Mutating a minibinder against a putative acetyltransferase

The target was a putative acetyltransferase from Xanthomonadaceae, with the sequence: MQIMELRLPTPDEEPEFRRMLAAIPADNPAFLHFHRPGMTMAEYLDVLQKQAAGSDPAPGREVPSTFLFAFVDGRIVGRVSIRHSLDYPLGSLMGHIGYAVLPEFRGRGHATELLRLAILHARQHLGIARVLVTCDPDNHASIRVIEKNGGVFVDEVDNHANGVRKRRYLIDAPAYD

The starting minibinder had the sequence: MISIKEFYKILNEEEKKVFLQYLYVVEDFDGDLKTGKKTLKRLKEKKEENGDKYEKIYKFFKERFGD

This is the structural model for those sequences.
Amino acid sequence: MQIMELRLPTPDEEPEFRRMLAAIPADNPAFLHFHRPGMTMAEYLDVLQKQAAGSDPAPGREVPSTFLFAFVDGRIVGRVSIRHSLDYPLGSLMGHIGYAVLPEFRGRGHATELLRLAILHARQHLGIARVLVTCDPDNHASIRVIEKNGGVFVDEVDNHANGVRKRRYLIDAPAYD
Amino acid sequence: MISIKEFYKILNEEEKKVFLQYLYVVEDFDGDLKTGKKTLKRLKEKKEENGDKYEKIYKFFKERFGD
């Protein structure tokens, strides 16, 4: 069984970080939050640490957020964003946790494990025992991932300004052990 | 491309309220190209109905999700 770790890359993992950058699909330009072309990995990690501390809030995202990479056998297979609270303009629509798996690593159960570890991280490090997780209503893969993690359906909501519908779930983090 | 933080600074208060409703599809949220193109279409419609407050916002999203 392969073990997944949620963490930031170390300095000697910069080659893997660059390989991950090249693997980001063109149809998901938001894969790396706060990243800009030309940043070194060190500059990017500094931005992520500041976001986790809440020390340079972005418009519409004024709550602290934790951004981590999913490592399996030394490879970055995906990433997760954990907002520390829902007290931001789109919080009820976007929830606490957003995750993504790179295309070449999909279909292997990584999304389910990634969400599981993110829920544990939220409880253990952020004090969030119940997370809101949302997905598009037609995203059956995400529905399965959420339900496998014990998600309980709440409702579907509309953002009338943009016409986006989200299916919303609550997930209680299990005990650590 | 202009950052979200820099772009937000040049908006007036009405434009800021509008812009925040569309942030779910840009680099600081979990947006994809499909959702971004749908958002761009809706912004184009809003611009045609009430152009003044949507003009800058439409251009911002067109740079990211346009042809």
């Amino acid at each position: 069984m392969q073990i997944m770790e949620l963490r930031l890359p170390t300095p000697d993992e910069e080659p893997e970080f660059r390989r991950m950058l090249a693997a980001i699909p063109a149809d998901n330009p938001a894969f790396l939050h706060f990243h800009r072309p030309g940043m070194t990995m060190a500059e990017y990690l500094d931005v992520l640490q500041k976001q986790a501390a809440g020390s340079d809030p972005a418009p519409g995202r004024e709550v602290p957020s934790t951004f981590l990479f999913a490592f399996v056998d030394g490879r970055i297979v995906g990433r997760v964003s954990i907002r520390h609270s829902l007290d931001y303009p789109l919080g009820s629509l976007m929830g606490h946790i957003g995750y993504a798996v790179l295309p070449e690593f999909r279909g292997r159960g990584h999304a389910t494990e990634l969400l599981r570890l993110a829920i544990l991280h939220a409880r253990q490090h952020l004090g969030i025992a119940r997370v809101l997780v949302t997905c598009d209503p037609d995203n059956h893969a995400s529905i399965r991932v959420i339900e496998k993690n014990g998600g309980v359906f709440v409702d579907e909501v509309d953002n009338h300004a943009n016409g986006v519908r989200k299916r919303r779930y609550l997930i209680d983090a299990p005990a650590y052990d | 491309m202009i950052s979200i933080k820099e772009f937000y600074k040049i908006l007036n208060e009405e434009e800021k309220k509008v812009f925040l409703q569309y942030l779910y599809v840009v680099e600081d949220f979990d947006g994809d190209l499909k959702t971004g193109k749908k958002t761009l279409k809706r912004l184009k419609e809003k611009k045609e109905e009430n152009g003044d407050k949507y003009e800058k916002i439409y251009k911002f999203f067109k740079e990211r999700f346009g042809d």

All structures and effects on binding described here are computed estimates, and none has been tested experimentally.

Owing to Q21M/L23F, the complex was predicted to weaken, and the candidate was dropped. In helix 2 of the binder, Gln21 had hydrogen-bonded to target Asn159 and Asn162 and rested against Ala161, while Leu23 only grazed the target. The candidate could not be placed reliably, but methionine lacks the amide that reached Asn159, a plausible cost.

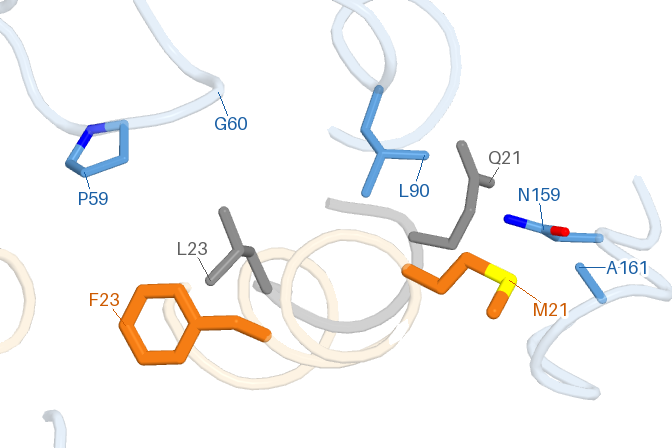
Q21M/L23F near target Pro59, Leu90, Asn159 and Ala161, with old side chains gray, new ones orange and target residues blue. Only one of the repeated predictions is pictured each time, with dashes for its possible hydrogen bonds; the discussion ignores those that don't recur across predictions.

The interface with V26L/D28P/D52E was likely about as good as that of the starting design, which was retained. In the binder's central loop, Pro28 lost the hydrogen bond from Asp28 to the backbone of target Phe34, but packed against Phe34 and Arg61, suggesting that an acid was dispensable there. Binder position 26 still only brushed target Ala30, and position 52 made no lasting contact.

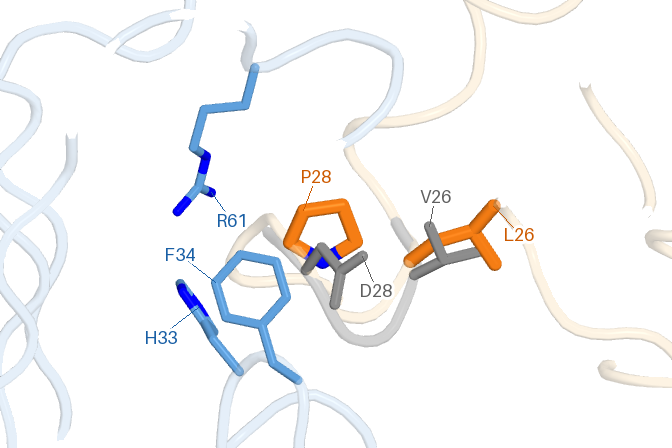
D28P and V26L near target His33, Phe34 and Arg61.

Modeling K5H/E27D/K46E suggested poorer binding, with no dependable pose, so it was set aside. Lys5, in binder helix 1, had formed a salt bridge with target Asp56, which a shorter, mostly neutral histidine would struggle to keep. Binder Glu27 and Lys46 had been marginal contacts.

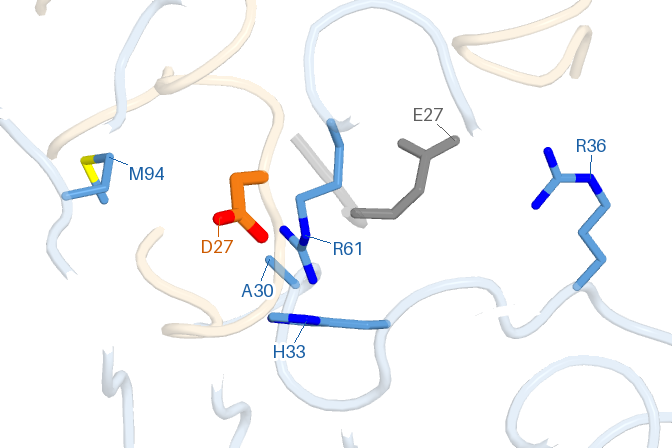
E27D, laid onto the earlier pose, near target Ala30, His33 and Arg36.

Against the best design so far, the predicted binding of Y22K/D28Q was inferior, and it was discarded. Binder Tyr22 had hydrogen-bonded to the backbone of target Ala161 and packed on Asn162. Lysine offers no flat ring for such packing, but with the pose uncertain, its effect could not be separated from that of Gln28 in the binder's loop.

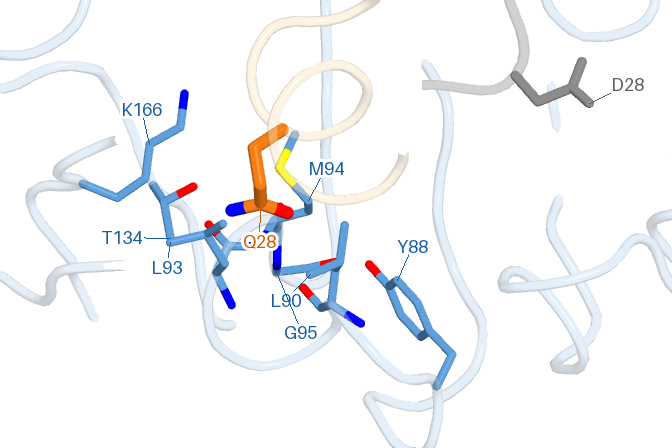
D28Q, laid onto the earlier pose, with target Tyr88, Leu90 and Met94.

K5E/Y8N/K34R left the design a weaker binder in the prediction and was not kept. No clear pose emerged. Binder Glu5 would face a like charge in target Asp56, and Asn8 would remove the ring that Tyr8 had laid against target Pro59, so either could have hurt helix 1. Binder Lys34 had hardly reached the target.

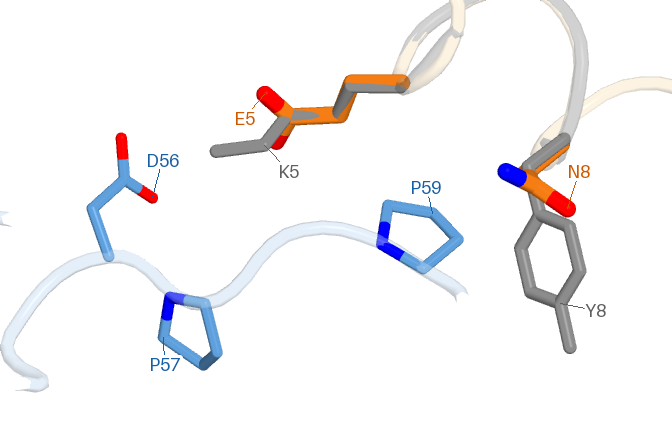
K5E and Y8N, laid onto the earlier pose, near target Asp56, Pro57 and Pro59.

With K5R/Q21K/Y24F, the modeled complex weakened greatly, and the candidate was rejected. Its placement was unreliable. Binder Arg5 conserved the positive charge, whereas Lys21 replaced the amide that had bonded to target Asn159. Binder Tyr24 had packed on target Leu90, Met94, Asn162 and Val164, and phenylalanine removed only its hydroxyl. The mutation at 21 was chemically the most drastic, though none was isolated.

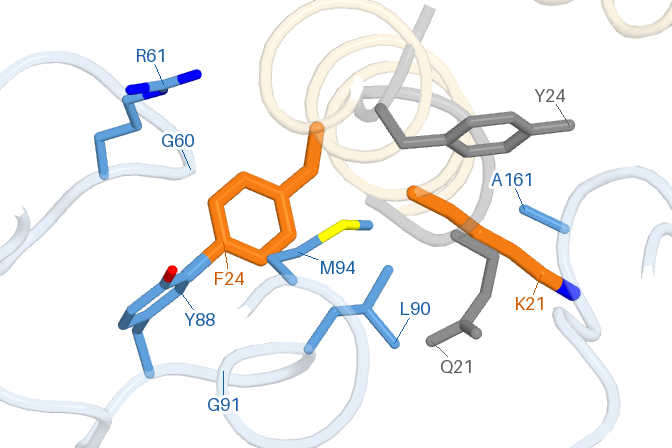
Y24F and Q21K near target Tyr88, Leu90, Met94 and Ala161.

The interface with K5M/L33I/R42H was likely worse than that of the best design so far, which stayed in place. Binder Met5 could not form the salt bridge to target Asp56. In binder helix 3, Leu33 had packed and made a backbone hydrogen bond with target Asp27, and Arg42 had leaned on target Asn162. The model was too uncertain to show what their replacements did.

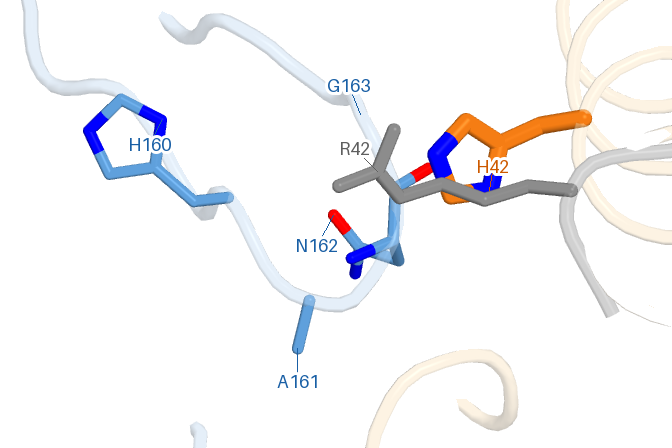
R42H near target His160, Ala161, Asn162 and Gly163.

Calculations on Y24M/F29H/K34V pointed to poorer binding and gave no trustworthy pose, so it too was dropped. Binder Tyr24 and loop residue Phe29 had together covered a largely nonpolar target patch of Tyr88, Leu90 and Met94. Exchanging one ring for a flexible chain and the other for a more polar ring may have loosened that cover.

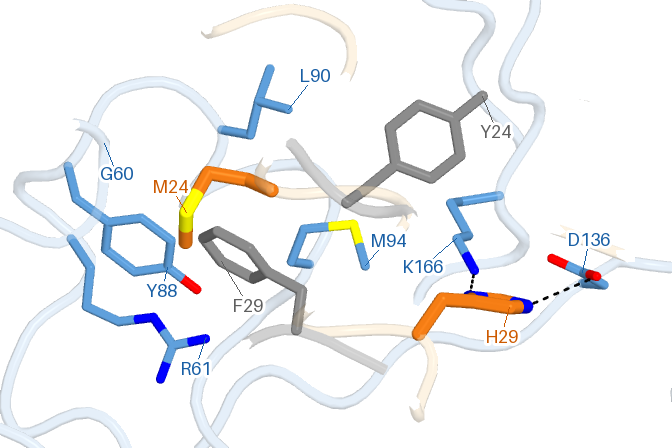
Y24M and F29H near target Tyr88, Leu90 and Met94.

Set against the best design so far, S3D/V26W/G31I was computed to bind less well and was discarded. Binder Ser3 had only skimmed target Arg36, and binder Val26 and Gly31 had lain lightly by target Ala30. Those contacts did not explain the result, and the new pose was unresolved, though added bulk may have crowded the binder's loop.

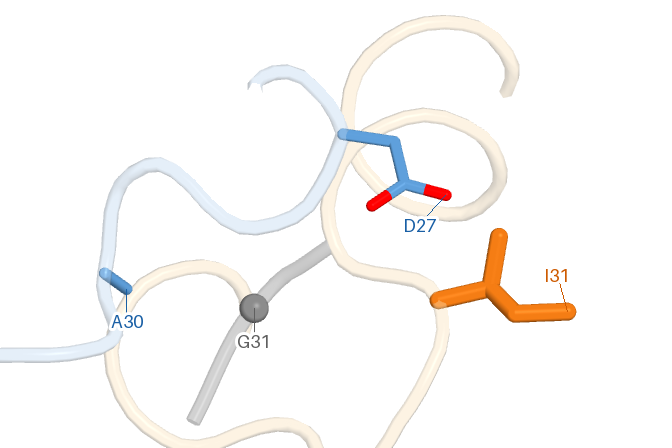
G31I, laid onto the earlier pose, near target Asp27 and Ala30.

V26L/F29L made for a weaker predicted binder and was not adopted. Binder Phe29 had packed against target Arg61, Tyr88 and Met94, and the smaller leucine could not be modeled there with confidence. Since V26L had already appeared in a neutral candidate, F29L was the likelier cause.

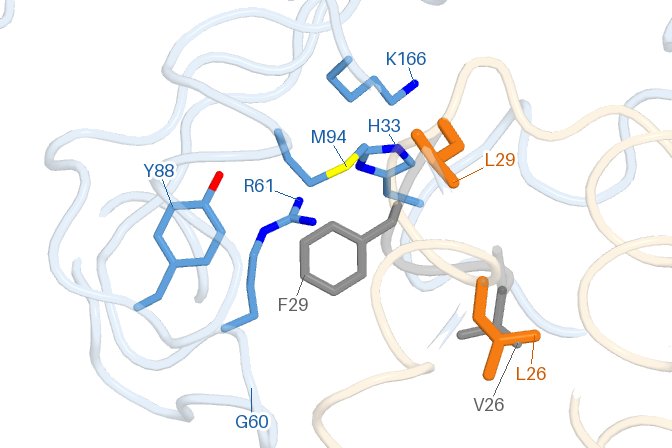
F29L and V26L, laid onto the earlier pose, near target Arg61, Tyr88 and Met94.

Owing to V26L/D28S/D30N, the complex was expected to weaken sharply, and the candidate was rejected. Asp30, in the binder's loop, had formed salt bridges with Arg79 and Arg83 on a target strand and a hydrogen bond with target His33. Asparagine keeps the shape but removes the charge. That was the probable loss, although the pose was indeterminate and binder Ser28 may have contributed.

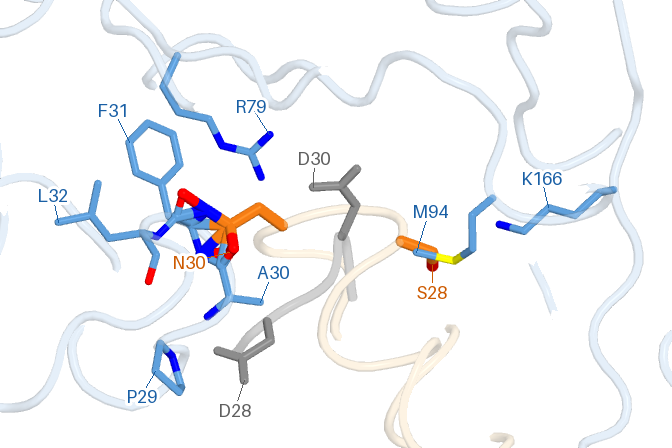
D30N and D28S with target Ala30, Arg79 and Met94.

The interface with I4E/D28E/F29M was likely poorer than that of the best design so far, and it was passed over. Binder Ile4 had packed on target Pro59, a nonpolar contact ill suited to glutamate. Binder Glu28 lengthened the loop's acid and Met29 removed its ring, but without a settled pose the blame could not be divided.

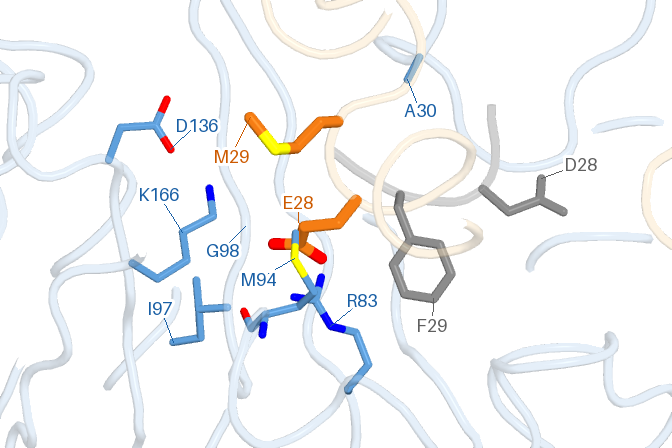
D28E and F29M, laid onto the earlier pose, with target Ala30, Arg83 and Met94.

Modeling V26L/E27L/L33Y suggested better binding, and it became the best design so far. Where binder Glu27 had only grazed the target, Leu27 packed on target Phe34 and made a backbone hydrogen bond to His33. Binder Tyr33 gave up the backbone bond to target Asp27 but still packed there and also reached Arg106, while binder Leu26 remained peripheral. The pose shifted: binder Asp28 gained a salt bridge with target Arg61, binder Met1 and Leu20 reached target Pro37 and Gly60, and binder Phe29 left target Arg61 and Tyr88. A nonpolar side chain beside target Phe34 plausibly helped, but the mutations shared the credit.

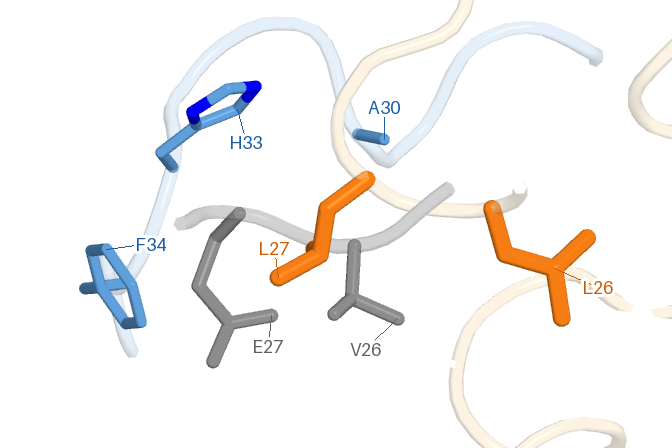
E27L and V26L near target Ala30, His33 and Phe34, with the old binder laid onto the new pose.

Compared with this new best design, Q21H/Y24E/R42D was far inferior in predicted binding and was dropped. No convincing pose was found. Binder Gln21 had still been bonded to target Asn159, and Glu24 put a charge where Tyr24 had packed on target Leu90, so both were plausible losses. Binder Arg42 had by then only a faint contact.

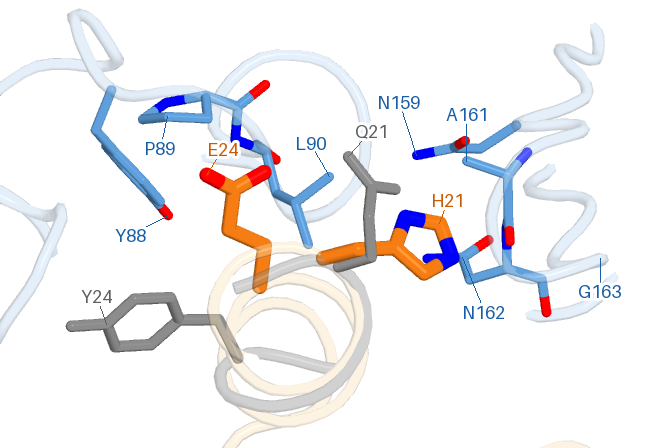
Y24E and Q21H, laid onto the earlier pose, near target Leu90, Asn159 and Asn162.

Y8W/Q21H left the design a much weaker binder in the model and was discarded. Binder Trp8 packed on target Pro59 as tyrosine had. Binder His21 packed on target Leu90 and Asn162 but lost both hydrogen bonds made by Gln21, suggesting that packing could not replace them. Elsewhere, binder Lys5 came near the like charge of target Arg61, and binder Leu27 and Asp28 lost their hold on target Phe34 and Arg61.

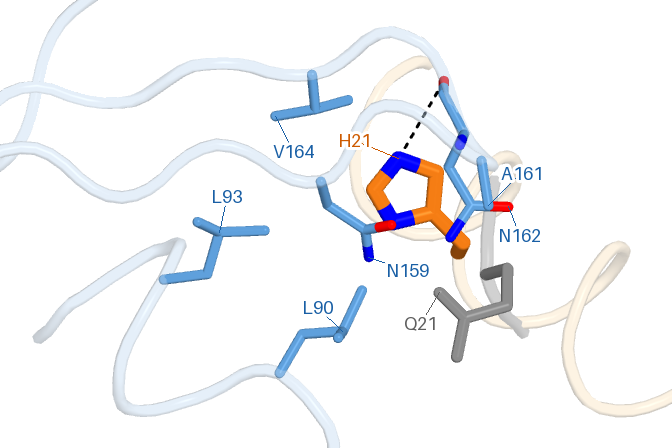
Q21H near target Leu90, Asn159, Ala161 and Asn162.

With D28L/F29M/G31Q, the complex was predicted to strengthen, and all three mutations were carried forward. Binder Gly31 had scarcely met the target, but Gln31 packed on target Tyr99, paired with its backbone, and hydrogen-bonded to the backbone of Thr134 and to Asn139. Binder Leu28 traded the salt bridge with target Arg61 and packing on Arg83 and Met94 for packing on His33. Binder Met29 touched target Ala30, where Phe29 had touched Asn28. Binder Asp30 also regained its bonds to target His33, Arg79 and Arg83. The loop seemed better seated as a whole, and no single mutation could be credited.

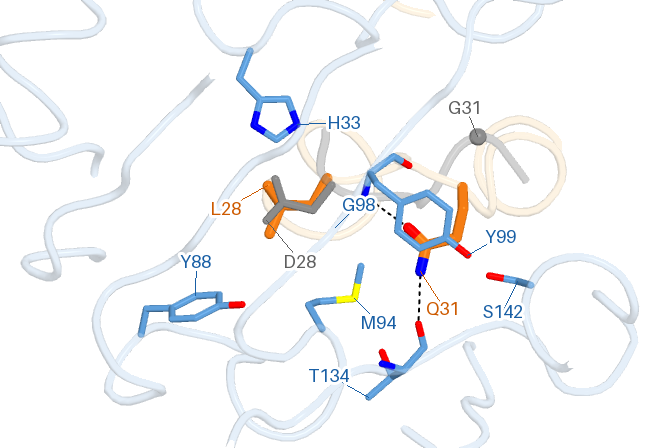
D28L and G31Q near target His33, Tyr99 and Thr134.

The interface with L20M/Y24W/Q31V was likely far worse than that of the best design so far, so it was rejected. Binder Val31 could not supply the side-chain hydrogen bonds of Gln31. Binder Leu20 had fitted against target Pro59, Gly60 and Pro89, and binder Tyr24 against target Arg61, Tyr88, Pro89 and Leu90, where tryptophan may have been too large. The uncertain pose left these explanations open.

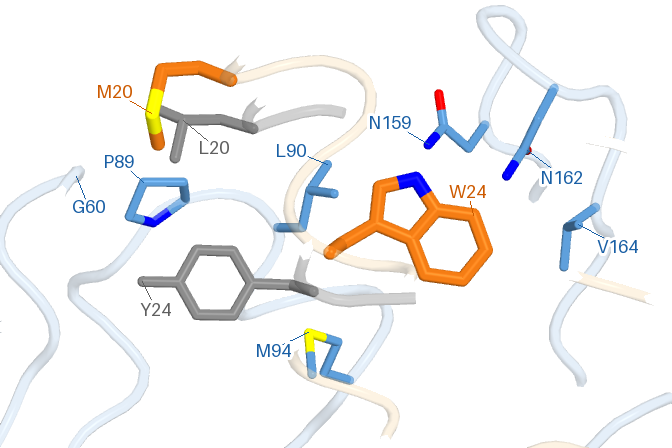
Y24W and L20M near target Gly60, Pro89 and Leu90.

Calculations on Y8W/V25S suggested better binding, and both mutations were kept. In binder helix 2, Val25 had packed on target Val164, whereas the small, polar Ser25 hydrogen-bonded to target Asn162. Binder Trp8 stayed on target Pro59, and binder Met1, Leu23 and Leu28 gained packing on target Pro37, Pro59 and Gly60, respectively. Neither mutation was tested alone, but the presence of Trp8 here made Q21H the likelier culprit in the earlier pair.

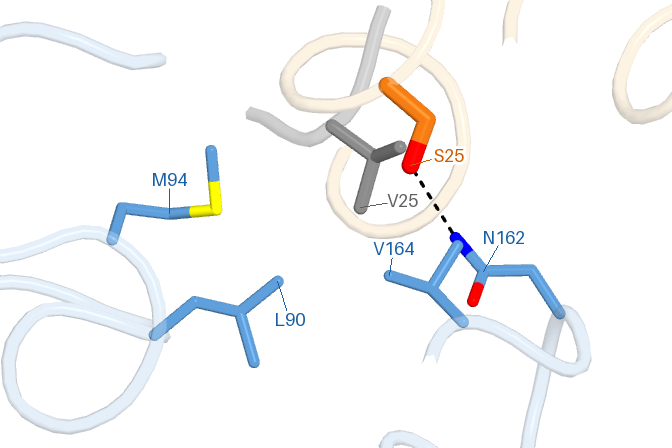
V25S near target Leu90, Met94, Asn162 and Val164.

The best design overall carried Y8W/V25S/V26L/E27L/D28L/F29M/G31Q/L33Y and was predicted to bind far better than the start, with a confidently modeled interface. Its sequence was: MISIKEFWKILNEEEKKVFLQYLYSLLLMDQDYKTGKKTLKRLKEKKEENGDKYEKIYKFFKERFGD

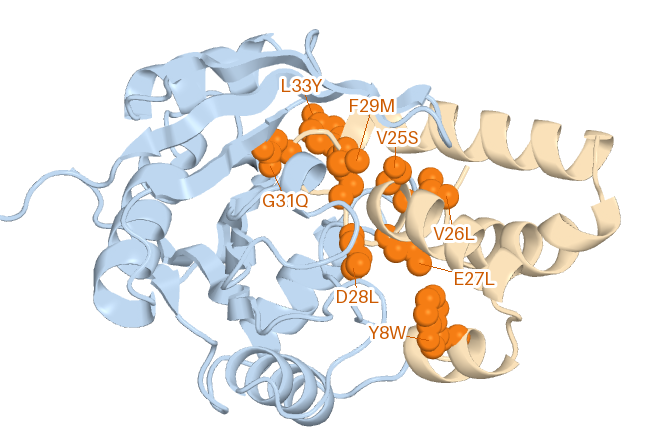
The final complex, with the target pale blue, the binder pale orange and side chains that differ from the start as orange spheres.

The predictions favored a binder whose central loop combined packing with specific polar contacts. Binder Asp30 supplied a negative charge for target Arg79 and Arg83, and Gln31 an amide for the backbone at target Tyr99 and Thr134. Nonpolar side chains at binder positions 27 to 29 met target Pro29, His33, Phe34 and Met94, while binder Asp32 paired with target Lys166 and Tyr33 reached target Arg106.

In helix 2, the models favored glutamine at 21 and serine at 25 for hydrogen bonds to target Asn159 and Asn162. They also favored tyrosine at 24, whose ring covered target Tyr88, Pro89, Leu90 and Met94 in a design where it also hydrogen-bonded to Glu62. Target Pro59 was surrounded by the nonpolar binder residues Ile4, Trp8, Leu20 and Leu23, and binder Lys5 paired with target Asp56.

Since every candidate combined mutations, the warnings were provisional. The predictions argued against replacing binder Lys5, Gln21 or Tyr24, neutralizing Asp30, putting a branched nonpolar residue at 31, or facing target Pro59 and Leu90 with acidic side chains.